# Side-chain requirements at a nanobody interface with a SnoaL-like protein

The target was a bacterial SnoaL-like domain-containing protein: MMTIPEPIRRFVEATNAGDTDAFLDTFADDAFLSDWGRDFHGRGQIARWNQSDNIGVKSNLRIVRIAAAEGTYRVRIAVKGKGFNGEGDMTFTLDGDRIASLVIA

The starting binder was a nanobody of 121 residues: QVQLVETGGGLVQPGGSLRLSCTASGFTFSKRYMHWVRQAPGKGLEWLSSINHDGSYTSYADSVKGRFTISRDNAKNTLYLQMNSLQPDDTAVYFCARSRGFLSPGILDYWGQGTQVTVSS

Backbone model:
């Protein structure tokens, strides 16, 4: 298992702890998030996604595996939702110690 | 463009069985959570069942638990609902639907046109 980049680890930990402030702090100010074609630009819009789709629905995330290629990190995430489980890839790019983009495609 | 097409509805006697199919196109079906919902005459929408991306997790409303089974065939882009022990109050239009987001499975963004199921002597 590869070493998990710190911003990605903090993203998962903040989500599981329900810590909205820590969650948002993992993103760069102008970060981009896309969730199956729904796009969110900047922390303000990402905060809305977090409420509607993530912490607000009490998501629980587990990293299954991680691979790095060409400046990106493809992270396989198992998710336990309200009455539902899922698994899929989250693709991250980083800007220093912060997430620059998160794409779920 | 996203398309969901339900088939397999019809007239069936009480106690009978039907299998509904929902053929999906315009998106990567094998990555999406899917659901069955029904609407009886003059009633609101009733959620029935949900299935995750690979079928490893399913859930059911109490009203259909034990009688209905959700399944999927990702190679055929098809969602199924096996309905056994049908009763007159199962009469409804049955819809398949797709979850909007990866982490928000209970929020649905696309629905089929529905297929009519009528349970009557």
């Amino acid at each position: 298992m590869m070493t998990i980049p710190e911003p990605i680890r903090r993203f998962v930990e903040a989500t599981n702890a329900g810590d909205t402030d820590a969650f948002l702090d993992t993103f760069a100010d102008d970060a981009f998030l896309s969730d199956w074609g729904r796009d969110f630009h900047g922390r303000g819009q990402i905060a809305r996604w977090n409420q509607s789709d993530n912490i607000g629905v009490k998501s629980n995330l587990r990293i299954v595996r991680i691979a790095a290629a060409e400046g990106t990190y493809r992270v396989r995430i198992a998710v336990k939702g309200k009455g539902f489980n899922g698994e899929g890839d989250m693709t991250f790019t980083l800007d220093g110690d912060r997430i620059a983009s998160l794409v779920i495609a | 463009q996203v398309q969901l097409v339900e088939t397999g509805g019809g007239l069936v006697q009480p106690g009978g069985s039907l299998r509904l199919s929902c053929t999906a196109s315009g998106f990567t079906f094998s990555k999406r959570y899917m659901h069955w919902v029904r609407q009886a005459p003059g009633k609101g929408l009733e959620w029935l069942s949900s299935i995750n991306h690979d079928g490893s997790y399913t859930s059911y409303a109490d009203s259909v638990k034990g009688r209905f089974t959700i399944s999927r065939d990702n190679a055929k882009n098809t969602l199924y609902l096996q309905m056994n022990s049908l009763q007159p109050d199962d009469t409804a239009v049955y819809f398949c639907a797709r979850s909007r987001g990866f982490l928000s499975p209970g929020i649905l963004d696309y629905w089929g046109q529905g297929t009519q199921v009528t349970v009557s002597s």

The site comprised helical target residues (W49, S52, D53, N54), strand residues (including D35, R38, L61, V79, N85 to G88 and M90) and loop residues (including W36, G83, F84 and A105). Both chains are numbered sequentially, without an antibody numbering scheme. Every structure and binding outcome described here came from computation rather than experiment.

Each step made one swap in the parent sequence, meaning the best design up to that point.

## CDR2 and CDR1 near target E87 and W36

The complex with the binder bearing H to K at position 53 was predicted to be looser than that of the parent sequence. In CDR2, H53 had rested against target E87 and hydrogen-bonded to its backbone, whereas lysine bonded to the backbone of target A105. Binder R32 gained a bond to the backbone of target W36, and binder Y57 reached target G86, but these gains apparently did not make up for leaving E87.

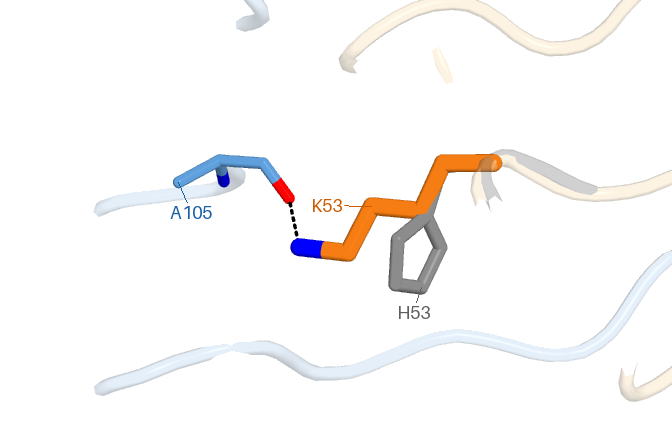
H to K at position 53 beside target A105, with the old binder laid onto the new pose, the old side chain gray, the new one orange and the target blue. Each close-up shows one of several predicted models, with close polar atoms joined by dashes; the text counts only contacts that most of the models share.

When R to H at position 32 was put into the binder, predicted affinity fell sharply. This CDR1 arginine had lain against target W36, and the variant could not be placed reliably. Arginine's long, cationic side chain may suit the tryptophan ring better than a shorter, mostly neutral one.

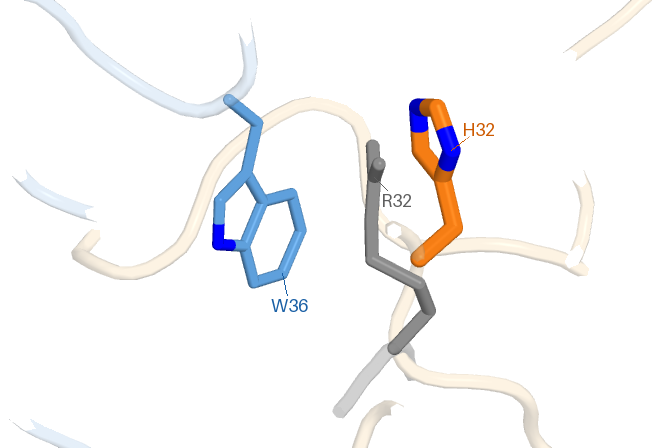
R to H at position 32, with target W36.

## The CDR3 loop and nearby CDR1

S to G at position 104 appeared detrimental to modelled binding. Serine had hydrogen-bonded to target D53, while glycine only grazed target D53 and V57. Loss of the hydroxyl was the likely cost, perhaps compounded by a more flexible CDR3.

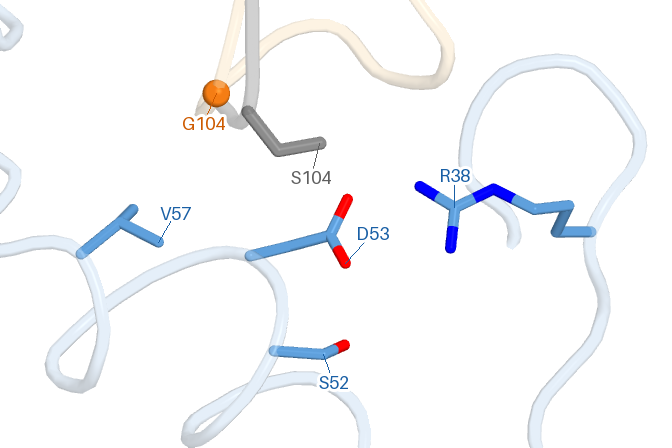
S to G at position 104, with target R38, S52, D53 and V57.

Benchmarked against the parent sequence, the variant with L to P at position 103 ranked lower for predicted binding. Leucine had occupied a largely hydrophobic patch of target W49, N54, L61, V79 and M90. Proline kept these neighbours and added target D53 and S59, with a backbone hydrogen bond to the latter. Despite further gains elsewhere, binder Y33 and S50 both lost touch with target F84, suggesting that the rigid ring disturbed the wider fit.

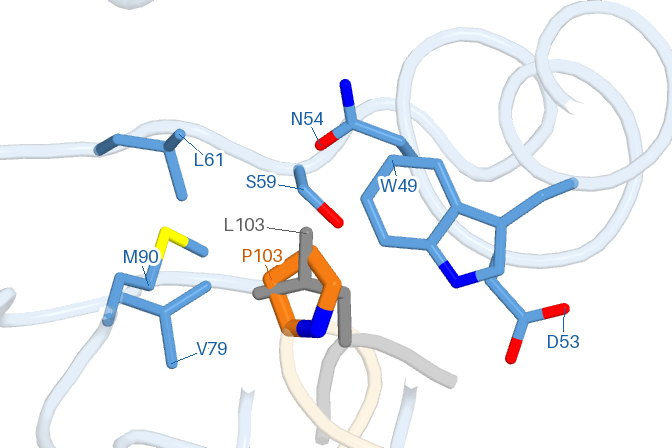
L to P at position 103, with target W49, D53, N54, S59, L61, V79 and M90.

G to Y at position 101 was a large predicted regression from the parent sequence. Glycine had only skimmed target D35, W36, R38 and D53, and the tyrosine variant gave no trustworthy complex. Light contact need not mean spare room, and the ring may simply not have fitted.

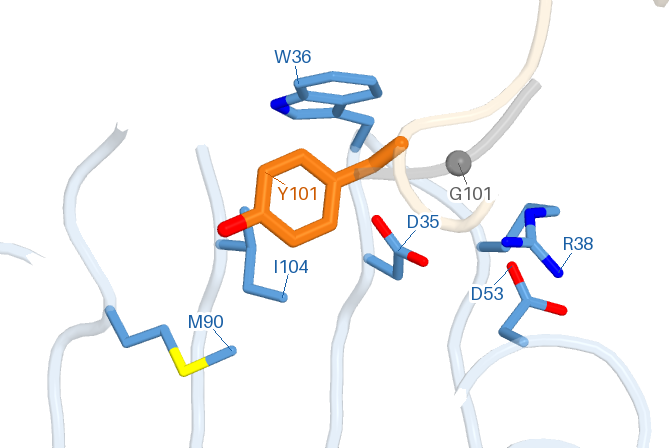
G to Y at position 101, laid onto the earlier design's pose, with target D35, W36, R38 and D53.

Introducing Y to W at position 33 gave looser computed binding. The CDR1 tyrosine had met target F84 and G86, and tryptophan retained both while also reaching target W36. These contacts did not explain the decline.

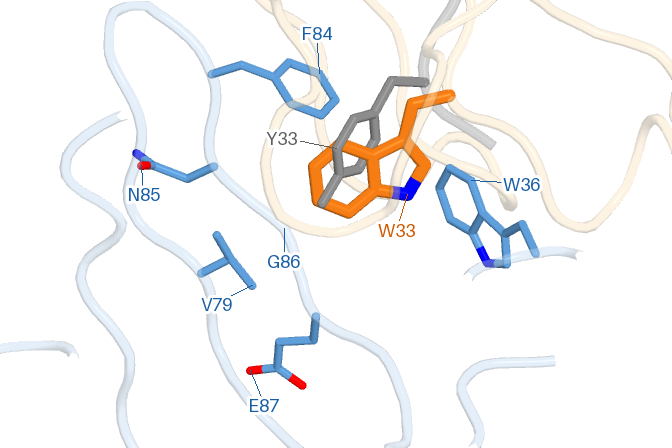
Y to W at position 33, with target W36, F84 and G86 among the surrounding residues.

With G to M at position 101, the complex was expected to be far looser than that of the parent sequence. Where glycine had sat lightly beside the target, methionine left the binding arrangement unresolved. A flexible side chain thus fared as poorly as an aromatic one, implying a need for glycine's small size or backbone freedom.

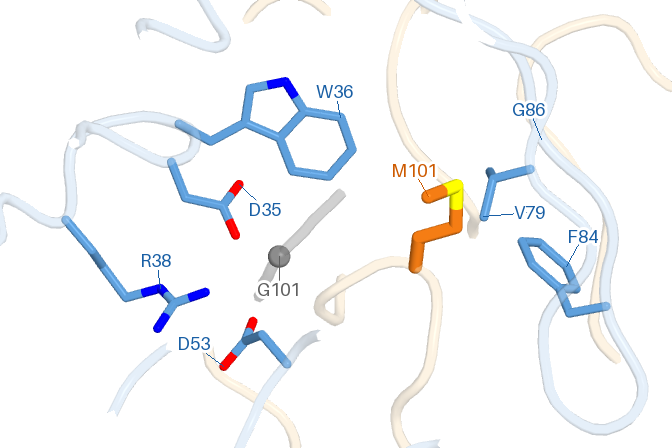
G to M at position 101, laid onto the earlier design's pose, with target D35, W36, R38, D53 and F84.

When the binder received L to H at position 103, predicted affinity dropped steeply. No dependable placement emerged, so the new contacts were unknown. A polar imidazole was plausibly a poor substitute for leucine against target W49, L61, V79 and M90.

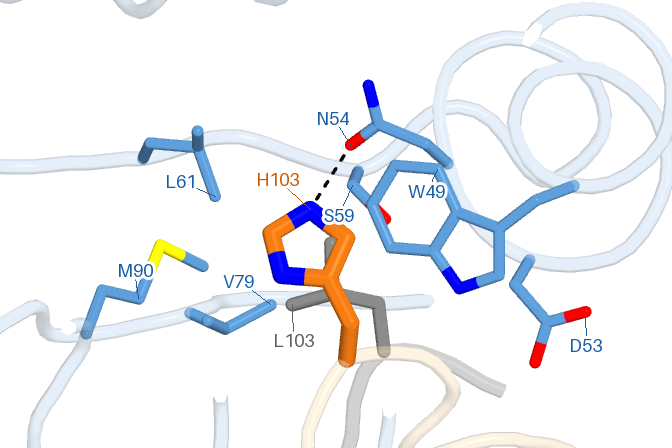
L to H at position 103, with target W49, N54, L61, V79 and M90.

S to H at position 104 appeared harmful to predicted binding. Histidine touched target D53 and V57 but lacked serine's hydrogen bond, and binder L103 lost contact with target L61. Both a smaller and a larger residue had now forfeited the bond to D53, which pointed to that bond as serine's contribution.

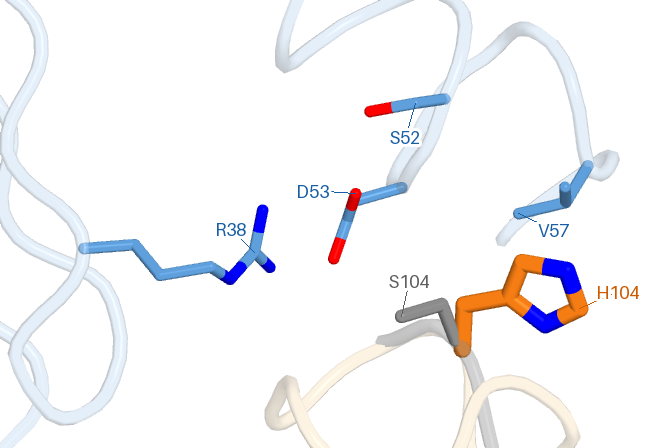
S to H at position 104, with target R38, S52, D53 and V57.

Compared with the parent sequence, L to R at position 103 ranked far lower for computed binding. The variant could not be positioned with any certainty, and burying a charge among leucine's hydrophobic partners would probably be costly. The starting design therefore remained the parent sequence.

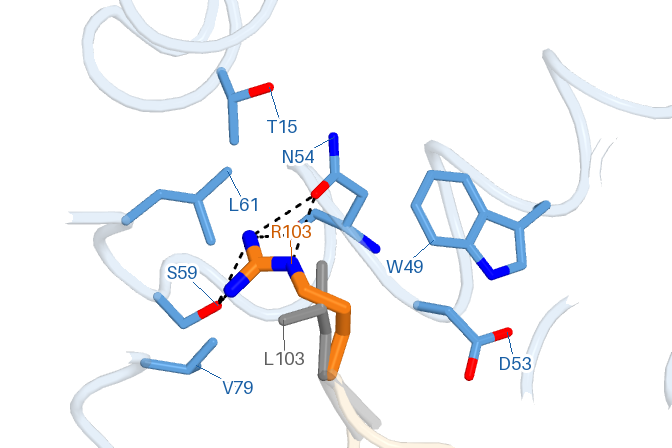
L to R at position 103, with target T15, W49, D53, N54, L61 and V79.

## Around target N85, F84 and W36

Y to S at position 57 was a large predicted improvement on the parent sequence, and it was carried forward. The CDR2 tyrosine had spread over target G83, F84 and N85, hydrogen-bonding to the backbone of G83. Serine touched only N85 and bonded to its backbone instead. A short hydroxyl side chain may have matched this strand more comfortably, even though it covered less of the target.

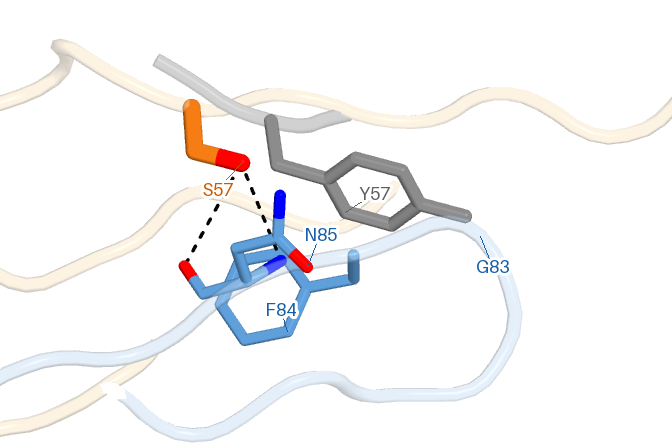
Y to S at position 57, with target G83, F84 and N85.

Introducing P to I at position 105 into the new parent sequence gave much looser modelled binding. Isoleucine kept proline's contact with target F84 and added W36, while binder R32 and R100 gained bonds to the target backbone. However, binder K31 lost target A105, and binder Y33 lost target F84. Proline may have held CDR3 in a shape that let CDR1 seat properly.

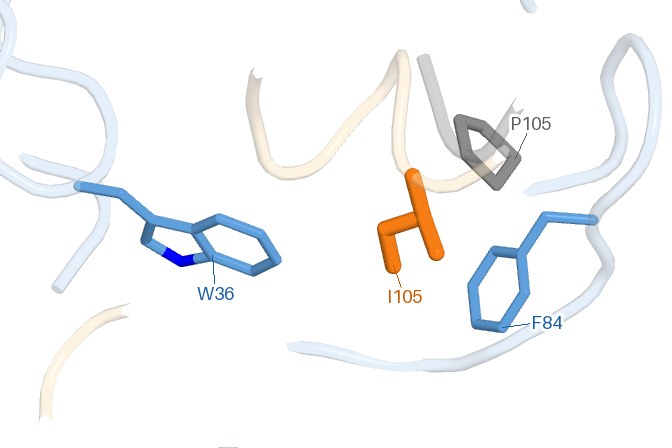
P to I at position 105, with target W36 and F84.

The complex containing R to Q at position 32 was predicted to be far looser than that of the parent sequence. Glutamine still lay against target W36, so the contacts alone offered no explanation. Together with the histidine result, this suggested that arginine's charge or reach mattered, possibly through a cation–π interaction.

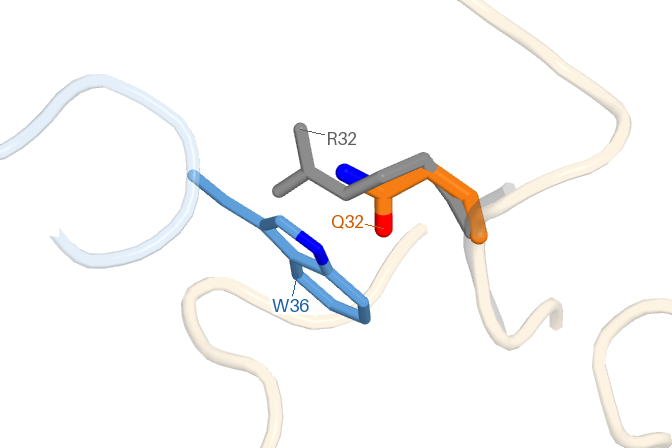
R to Q at position 32, with target W36.

When K to V at position 31 was put into the binder, predicted affinity rose, and the swap joined S57 in the parent sequence. The CDR1 lysine had touched target A105 and hydrogen-bonded to its backbone, whereas valine leaned on target W36. A compact hydrophobic contact was perhaps worth more than a polar bond made by a long, flexible residue.

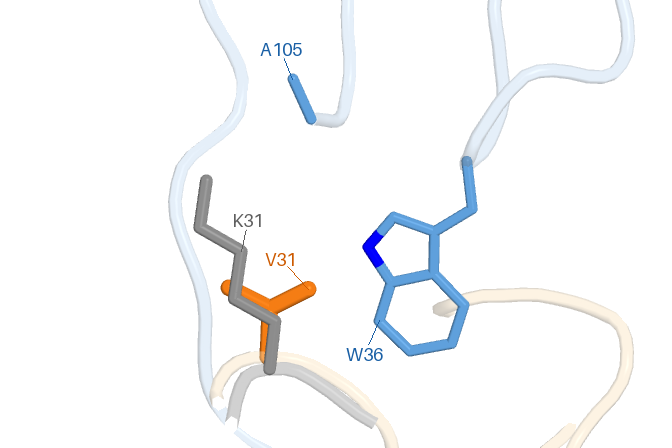
K to V at position 31, with target W36 and A105.

S to D at position 50 appeared strongly detrimental to predicted binding. Both residues contacted target F84 from CDR2. With aspartate, binder V31 reached target A105, but binder Y33 lost target G86 and binder S57 lost its bond to target N85. A carboxylate beside a nonpolar ring was probably unfavourable and may have displaced its neighbours.

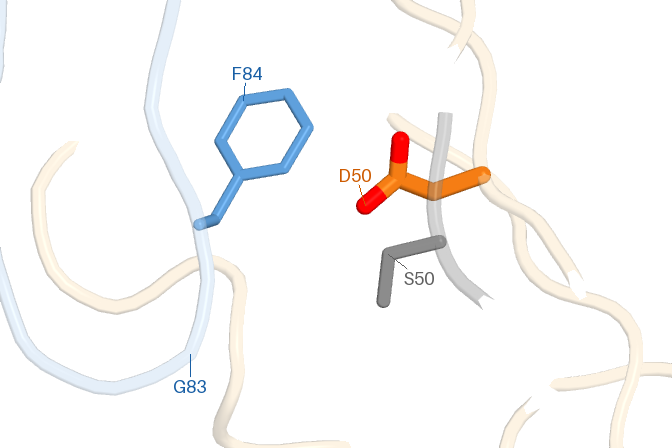
S to D at position 50, with target G83 and F84.

## CDR3 against the target strands

Set against the parent sequence, F to W at position 102 ranked far lower for predicted binding. Phenylalanine had nestled among target W36, I77, V79, E87, G88, M90 and I104, with its backbone hydrogen-bonded to target D35. The tryptophan variant yielded no credible bound structure, suggesting that the pocket could not accommodate the larger ring.

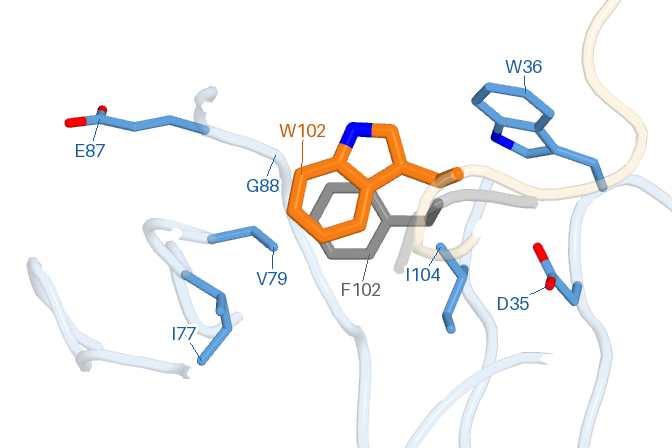
F to W at position 102, with target D35, W36, I77, V79, E87, G88 and I104.

## The interface as a whole

The best design combined Y to S at position 57 with K to V at position 31, and was predicted to bind far better than the start: QVQLVETGGGLVQPGGSLRLSCTASGFTFSVRYMHWVRQAPGKGLEWLSSINHDGSSTSYADSVKGRFTISRDNAKNTLYLQMNSLQPDDTAVYFCARSRGFLSPGILDYWGQGTQVTVSS

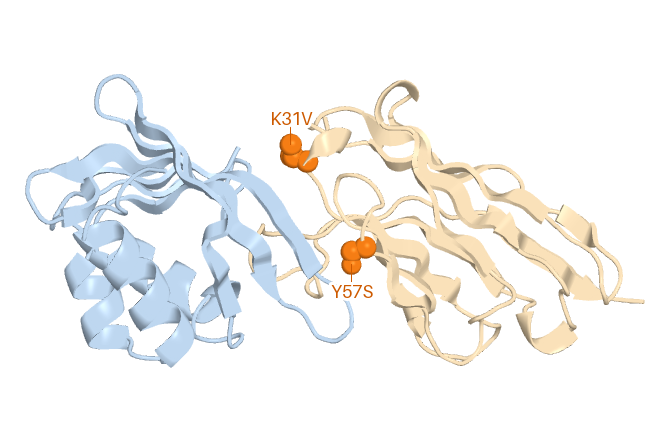
The whole final complex, with the target pale blue, the binder pale orange and the changed side chains, V31 and S57, as orange spheres.

In this confidently modelled interface, CDR3 supplied the hydrophobic core. The predictions favoured binder F102 in the pocket lined by target I77, V79 and M90, and binder L103 against target W49 and L61. Around them, they favoured glycine at 101, proline at 105 and a serine at 104 that bonded to target D53. Binder R100 also formed a salt bridge with D53, despite the nearby like charge of target R38, but was never varied.

Outside CDR3, the predictions favoured a small hydrophobic residue at 31 and arginine at 32 against target W36, tyrosine at 33 and serine at 50 against target F84, histidine at 53 beside target E87, and a short hydroxyl side chain at 57 for the backbone of target N85. They disfavoured added bulk at binder positions 33, 101, 102 and 104, proline or polar and charged residues at 103, and an acid at 50. Extra contacts alone were a poor guide to predicted binding.